# Designing a nanobody against a RelE/ParE family toxin

The target is a type II toxin-antitoxin system RelE/ParE family toxin.

Target sequence: MTYQVRYEREAQKALKKMDKFQAKVILNWIEKKLVGTDDPRRYGKGLTANKSGYWRYRVGAYRIIADISEQEVTILILSIGHRSEVYK

Starting nanobody, numbered sequentially rather than by an antibody scheme: QVQLQESGGGLEQAGDSLRLSCAASGLTDIFIGDGWFRQAPGKEREFVAYITLFVGSTYYTNSVKGRFTISRDNAKNTVYLQMNSLKPEDTAVYYCARARFSNFIGSPEEYDYWGQGTQVTVSS

Predicted complex (target, then binder):
């Protein structure tokens, strides 16, 4: 069972606005580590104690918030932000 | 805005080979991969091959596996489709397409940019 990755509009907007080099680093990491994975939680950590909550990945100074659906076998990238621009 | 231009189509005999090219130009957008589709008369546009931008992973529809090879030359900003052992059923207009954020590579709706197509005709 291998996961597909999809991007929500907010994540797409963030990638379009950020420095192109940083966007490529993030996209390369996602392609290498997440696309086609059989364990979407191998990296990162949950935002809650249970697995039904959102998942967080970190790539350099950026964080990626995702919704992992085992039913859809999909990692939905909800947002991507620089940690200095996000108060959490 | 990205513009895609296919070239290399033509008339071939069964068993022959042909290489299609897709040159990308214009404003550079972020993208994650490029693909080839084809459309025969009276049929829906169908997926042929796809290559990811960063890792270079390749995917093919079953009917072309072992015969077609997709590749990318980053220096030329060009994607190729090497078509070996051509068959009459490969006859179609071939389109290249670019995906900014699509991960459903077989769905034409998931691609943001399209070329105008190049005709490939294979006679028996």
């Amino acid at each position: 069972m291998t996961y597909q990755v999809r991007y929500e509009r907010e994540a797409q907007k963030a990638l379009k606005k950020m420095d192109k080099f940083q966007a490529k680093v993030i996209l390369n990491w996602i392609e290498k580590k997440l696309v086609g994975t059989d364990d979407p939680r191998r990296y990162g950590k949950g935002l809650t104690a249970n697995k039904s909550g959102y998942w967080r990945y970190r790539v350099g100074a950026y964080r990626i918030i995702a919704d992992i659906s085992e039913q859809e076998v999909t990692i939905l990238i909800l947002s991507i932000g620089h940690r200095s621009e996000v108060y959490k | 805005q990205v513009q895609l231009q296919e070239s290399g189509g033509g008339l071939e005999q069964a068993g022959d080979s042909l290489r299609l090219s897709c040159a990308a130009s214009g404003l550079t957008d972020i993208f994650i991969g490029d693909g080839w589709f084809r459309q025969a008369p009276g049929k829906e546009r169908e997926f042929v091959a796809y290559i990811t931008l960063f890792v270079g992973s390749t995917y093919y529809t079953n009917s072309v596996k072992g015969r077609f090879t997709i590749s990318r030359d980053n220096a030329k900003n060009t994607v190729y489709l090497q078509m070996n052992s051509l068959k009459p059923e490969d006859t179609a207009v071939y389109y290249c397409a670019r995906a900014r954020f699509s991960n459903f590579i077989g769905s034409p709706e998931e691609y943001d940019y399209w070329g105008q197509g190049t005709q490939v005709t294979v006679s028996s």

All structures and effects described here come from computational prediction, and none has been confirmed by experiment.

1. Leu53Arg/Phe101Thr is predicted to strongly destabilize the complex relative to the starting nanobody, which remains the parent. In that parent, Leu53 in CDR2 only grazes target Glu31, while Phe101 in CDR3 rests against target Tyr7, Gln12, Leu15 and Lys16. The variant has no reliable modelled pose. Threonine is probably too small to replace the ring, though the arginine may also contribute.

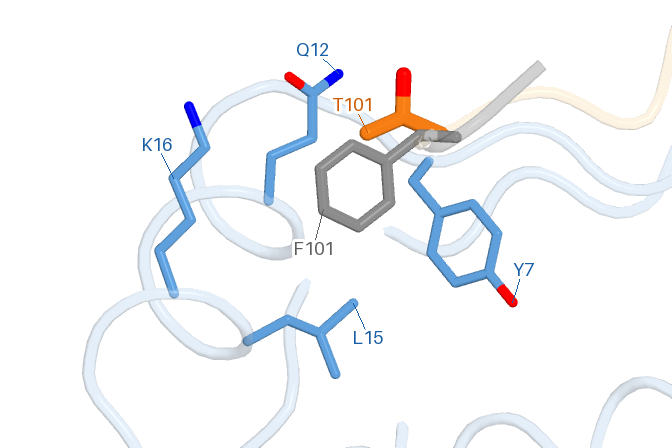
Phe101Thr beside target Tyr7, Gln12, Leu15 and Lys16, with the old side chain in gray, the new one in orange and target residues in blue. Throughout, dashed lines are the polar contacts of just the one model drawn; the discussion ignores those that don't recur across predictions.

2. With Thr52Arg/Asn103Met, predicted affinity falls sharply. The parent's Thr52, in CDR2, lies against target Glu31 and hydrogen bonds to it, while its Asn103, in CDR3, skims target Gln4 through Tyr7 and Val35. Arginine might seem a natural partner for glutamate, but no convincing complex emerges, and the two changes cannot be judged separately.

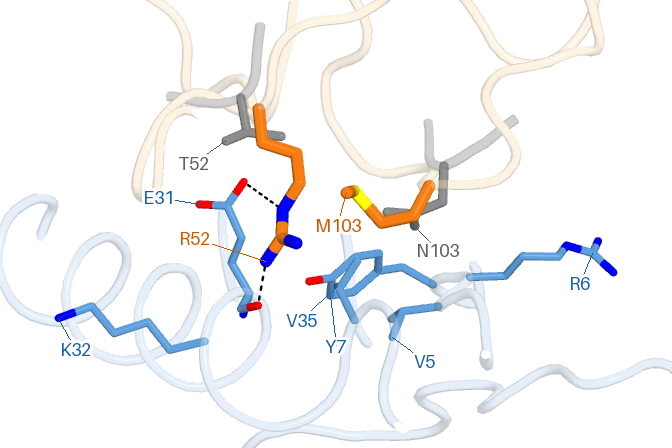
Thr52Arg and Asn103Met with target Val5, Arg6, Tyr7, Glu31, Lys32 and Val35.

3. Thr52Ile is computed to be highly unfavorable. Isoleucine keeps threonine's branched shape but is larger and has no hydroxyl to offer target Glu31. The nanobody can no longer be placed with confidence, which suggests that the hydrogen bond, the small size of threonine or both matter here.

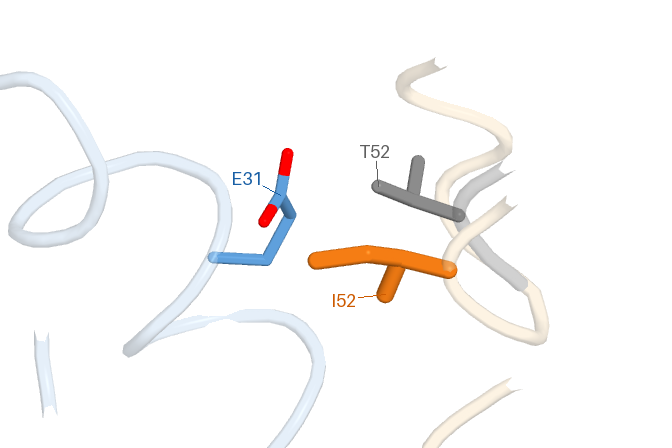
Thr52Ile next to target Glu31.

4. Leu53Met is predicted to be neutral, so the parent stays. Where leucine makes only glancing contact with target Glu31, methionine forms a hydrogen bond to it through the backbone. That bond does not involve the new side chain, and trading one hydrophobic residue for another of similar size brings no clear gain.

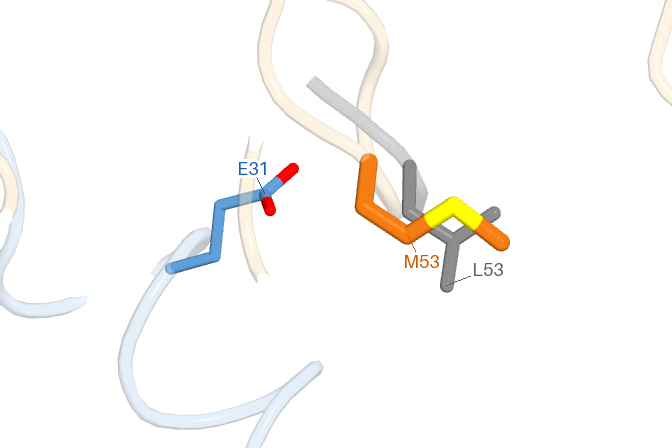
Leu53Met alongside target Glu31.

5. The Gly56Ile/Asn103Lys variant is far less likely to bind, by the model. The parent's Gly56, in CDR2, just brushes target Glu31, and its Asn103 lies near target Arg6. Isoleucine could strain a loop that relies on glycine's flexibility, and lysine could repel the arginine. Without a dependable pose, both ideas remain guesses.

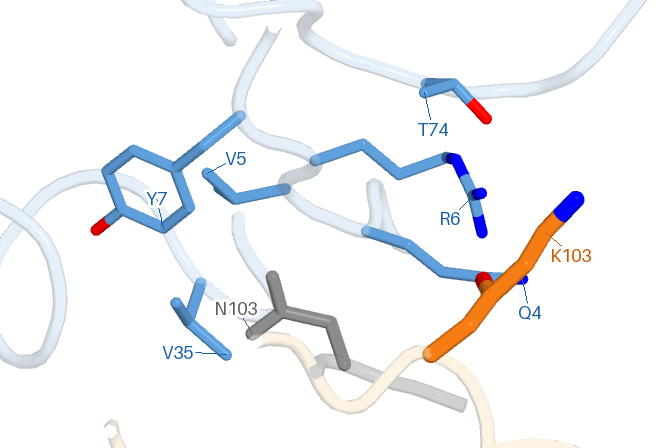
Asn103Lys among target Gln4, Val5, Arg6, Tyr7, Val35 and Thr74.

6. Ile32Glu/Asn103Phe is predicted to be severely deleterious. Ile32, in the parent's CDR1, makes a hydrophobic contact with target Leu27, where a charged glutamate would probably be costly to bury. Phenylalanine also adds considerable bulk to CDR3. The variant finds no clear position on the target, and either change could be responsible.

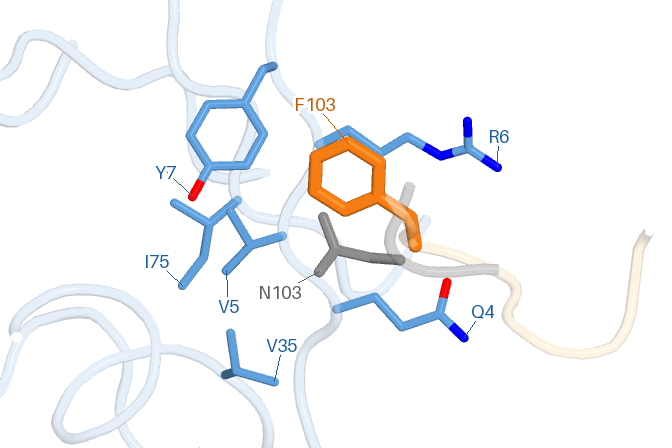
Asn103Phe laid onto the parent's pose, with target Gln4, Val5, Arg6, Tyr7, Val35 and Ile75.

7. Predicted affinity falls steeply with Ile32Arg. The isoleucine that leans on target Leu27 gives way to a long, charged side chain, and the modelled arrangement becomes uncertain. Because this change comes alone, it is better evidence that binder position 32 suits a compact hydrophobic residue.

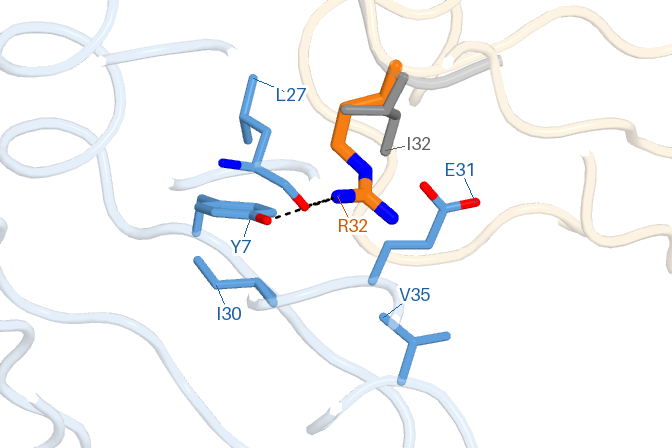
Ile32Arg with target Tyr7, Leu27, Ile30, Glu31 and Val35.

8. Thr52Asn is predicted to destabilize the complex greatly. Asparagine could in principle donate a hydrogen bond to target Glu31, as threonine does, yet no trustworthy pose results. Taken with Thr52Ile, this implies that neither branching nor polarity is enough, and that the site favors threonine's particular size and hydroxyl placement.

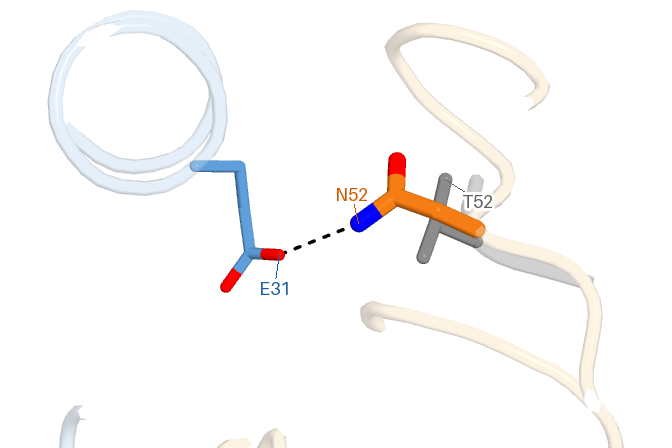
Thr52Asn beside target Glu31.

9. Asn103Ile is computed to be unfavorable, though less drastically than the earlier pairs that include this position. The parent's asparagine only lightly meets target Gln4 through Tyr7 and Val35, but replacing it leaves the binding mode unresolved. Such faint contacts do not explain the loss; a small polar side chain may simply fit better.

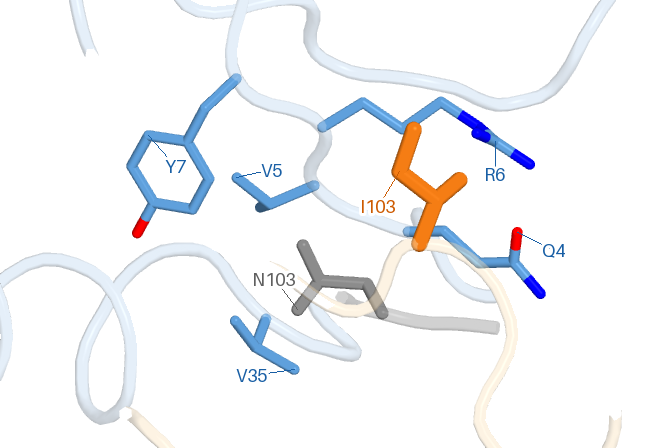
Asn103Ile superimposed on the parent's pose, near target Gln4, Val5, Arg6, Tyr7 and Val35.

10. Ile30Leu/Phe101Tyr leaves predicted affinity about the same and is not kept. In CDR1, Leu30 settles against target Lys24, whereas Ile30 skims target Leu15, Ala23 and Leu27. The binder's Tyr101 retains phenylalanine's packing and adds a backbone-to-backbone hydrogen bond with target Tyr7, and its Leu53 gains a backbone hydrogen bond to target Glu31. Extra contacts need not add up to a better design.

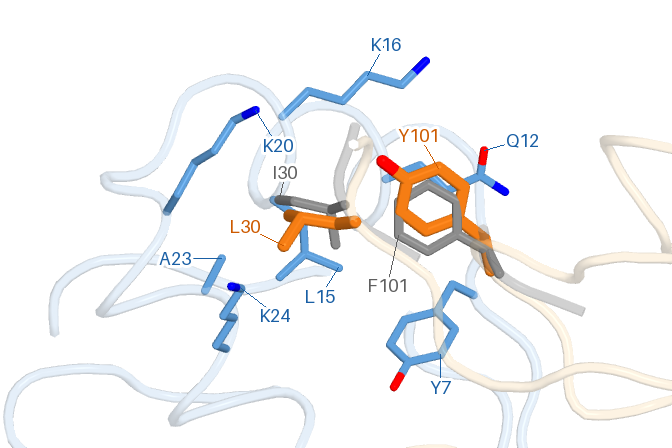
Ile30Leu and Phe101Tyr with target Tyr7, Gln12, Leu15, Lys16, Lys20, Ala23 and Lys24.

11. By the model, Ile30His/Phe104Lys makes the nanobody much less likely to bind. Histidine brings polarity to a position bordering the hydrophobic target residues Leu15, Ala23 and Leu27. Lysine replaces a CDR3 ring that lies against target Gln4 and Arg6, potentially setting like charges side by side. Either could be costly, but the pose is too uncertain to tell.

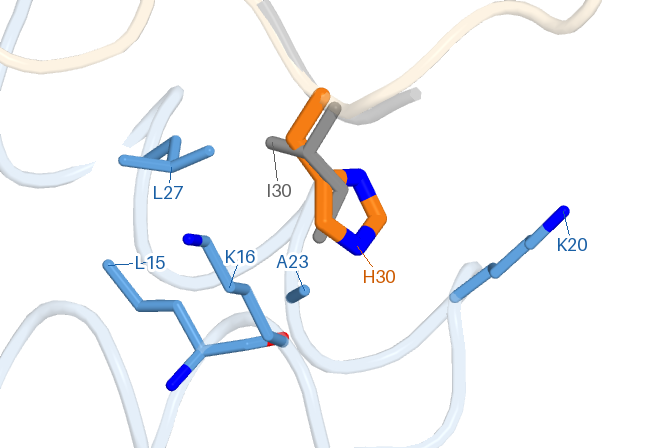
Ile30His near target Leu15, Lys16, Lys20, Ala23 and Leu27.

12. Arg100Glu is predicted to stabilize the complex, and this variant becomes the parent. The original arginine, in CDR3, holds a positive charge close to target Lys16. Glutamate forms a salt bridge with that same lysine. The likely explanation is that a single change both removes a repulsion and supplies an attraction.

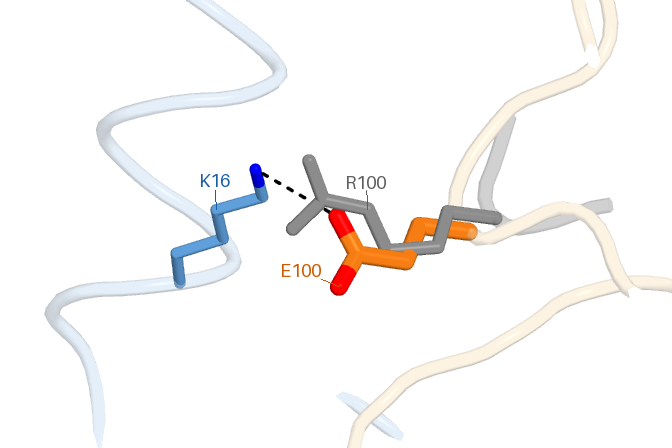
Arg100Glu next to target Lys16.

13. Asp29Ser/Glu100Arg is computed to be very unfavorable against the new parent. In that parent, Asp29 in CDR1 forms a salt bridge with target Lys20, and Glu100 pairs with target Lys16. The variant gives up both acids and has no well-defined pose. Restoring arginine presumably undoes the previous gain, while the serine's share is unknown.

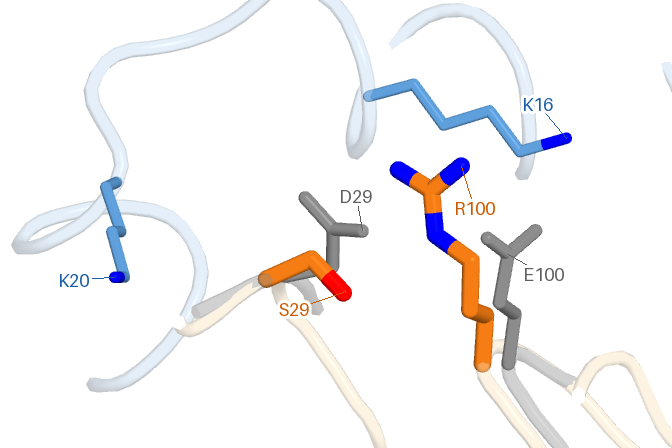
Asp29Ser and Glu100Arg with target Lys16 and Lys20.

14. With Ser57Ile/Ser102Gly, predicted affinity rises sharply, and both changes join Glu100 in the parent. Neither serine has a lasting contact with the target. Ile57, in CDR2, now packs against target Val35, plausibly extending the hydrophobic interface. Gly102 makes no consistent contact either, but might let CDR3 adopt a better shape. Since the changes arrive together, neither can take the credit alone.

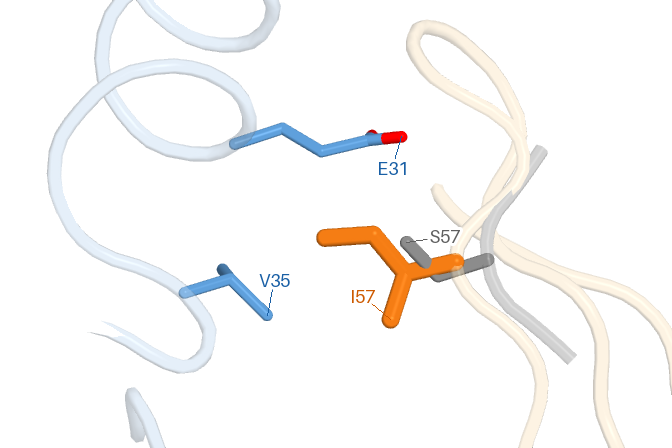
Ser57Ile beside target Glu31 and Val35.

15. Asp29Asn/Glu100Pro is predicted to be deleterious. In the current parent, Asp29 only grazes target Lys20, and asparagine does the same. Proline, however, loses glutamate's salt bridge to target Lys16 and makes no stable contact in its place. That loss is the more visible explanation, although proline may also constrain the CDR3 backbone and the asparagine is not tested alone.

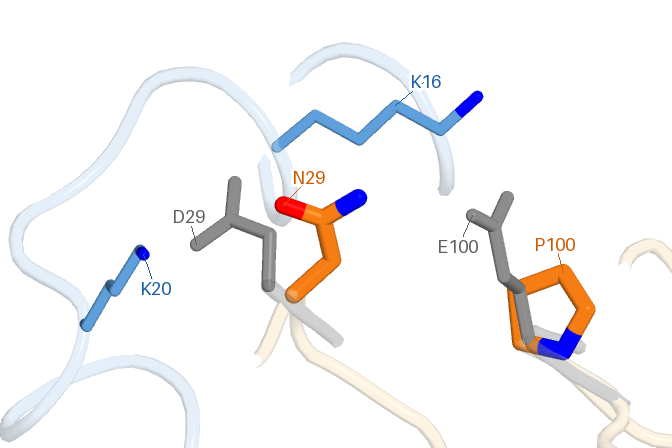
Asp29Asn and Glu100Pro alongside target Lys16 and Lys20.

16. Phe101Tyr, now on its own, is predicted to strongly destabilize the complex. Tyrosine still lies against target Gln12, Leu15 and Lys16, but it loses the packing with target Tyr7, and the salt bridge from binder Glu100 to Lys16 disappears too. The same change is part of a neutral pair in variant 10, with Leu30 and an earlier parent. Room for the extra hydroxyl therefore seems to depend on the surrounding loops.

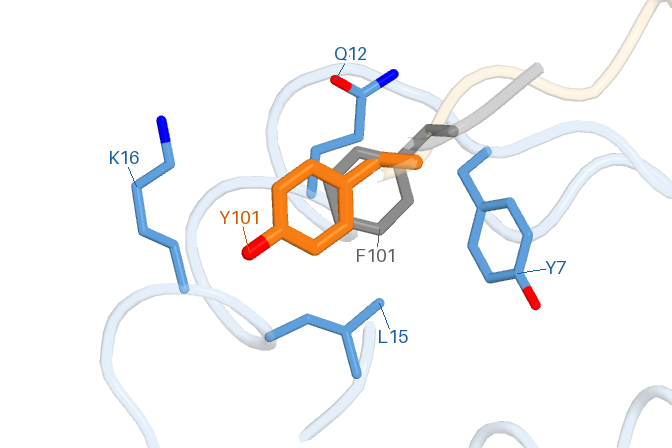
Phe101Tyr among target Tyr7, Gln12, Leu15 and Lys16.

17. Asp29Gly is computed to be neutral, and the parent keeps its aspartate. Both residues make only marginal contact with target Lys20. Removing the whole side chain at so little cost suggests that it contributes little in this parent, and it points further toward the proline as the problem in variant 15.

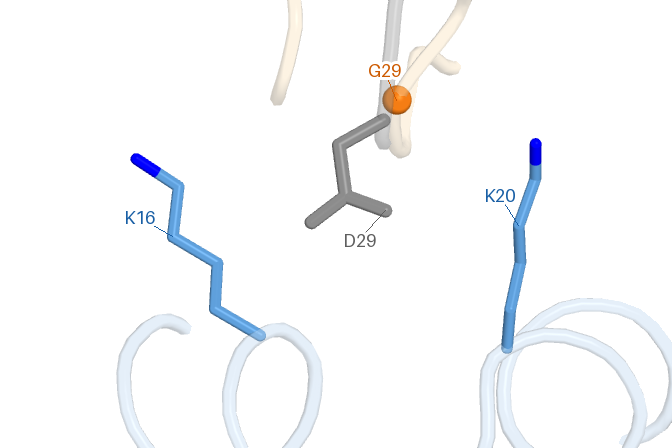
Asp29Gly near target Lys16 and Lys20.

18. The Ile30Trp variant is less likely to bind, by the model. In this parent, Ile30 sits against target Ala23, while the much larger tryptophan reaches target Leu15, Lys16 and Leu27 instead. The contacts alone do not explain the decline. One possibility is that the ring crowds a surface already used by the binder's Phe101 and Ile32.

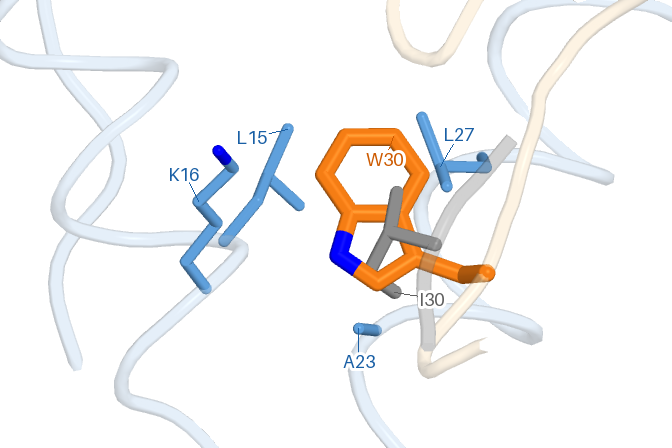
Ile30Trp with target Leu15, Lys16, Ala23 and Leu27.

19. Phe101Asn/Asn103Trp is predicted to be highly deleterious. Asparagine removes the ring that covers target Tyr7, Gln12, Leu15 and Lys16. Tryptophan replaces a residue that is well engaged in this parent: Asn103 rests on target Arg6, makes a backbone hydrogen bond to it, and also hydrogen bonds to the backbone of target Tyr7. The variant yields no credible pose, and both changes may contribute.

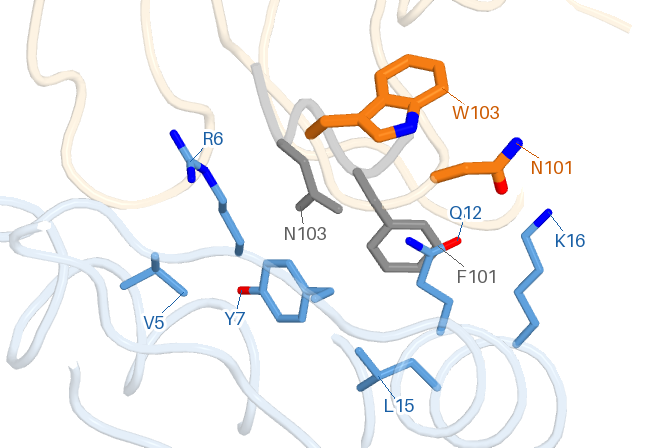
Phe101Asn and Asn103Trp overlaid on the parent's pose, with target Val5, Arg6, Tyr7, Gln12, Leu15 and Lys16.

The best design overall is variant 14, which carries Ser57Ile/Arg100Glu/Ser102Gly. Its predicted affinity is far higher than that of the starting nanobody, and its interface is modelled with confidence.

Final sequence: QVQLQESGGGLEQAGDSLRLSCAASGLTDIFIGDGWFRQAPGKEREFVAYITLFVGITYYTNSVKGRFTISRDNAKNTVYLQMNSLKPEDTAVYYCARAEFGNFIGSPEEYDYWGQGTQVTVSS

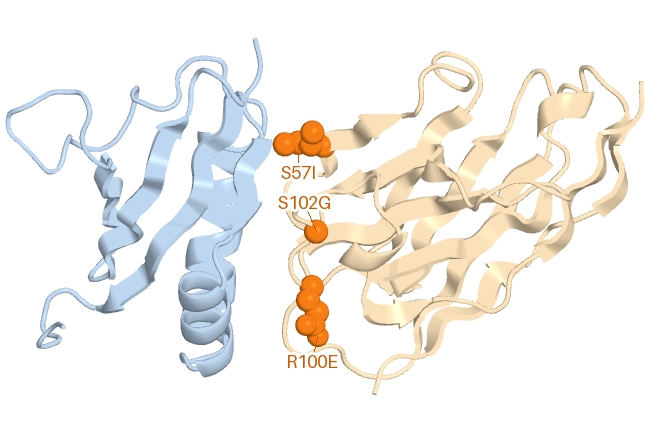
The whole final complex, with the target in pale blue, the binder in pale orange and the side chains that differ from the start as orange spheres.

The predictions favor a binder whose CDR2 surrounds target Glu31, with a threonine hydrogen bond from position 52 and backbone hydrogen bonds from Phe54, Val55 and Gly56. Hydrophobic side chains cover the nearby surface: binder Phe54 lies along the target helix at Lys24, Leu27 and Asn28, while binder Ile30, Ile32 and Ile57 meet target Ala23, Leu27 and Val35, respectively. The evidence for Ile57 comes only in combination with Gly102.

In CDR3, the predictions favor an acid at position 100 to pair with target Lys16, and phenylalanine at 101 to span target Tyr7, Gln12, Leu15 and Lys16. They also support keeping the small, polar Asn103 by target Arg6 and Tyr7, and the aromatic Phe104 against Arg6, although that ring is never changed alone. On the binder, they argue against replacing Thr52, placing a charge at 32 or a positive charge at 100, adding tryptophan's bulk at 30, or making 103 hydrophobic. In the final design, even an added hydroxyl on Phe101 is predicted to be costly.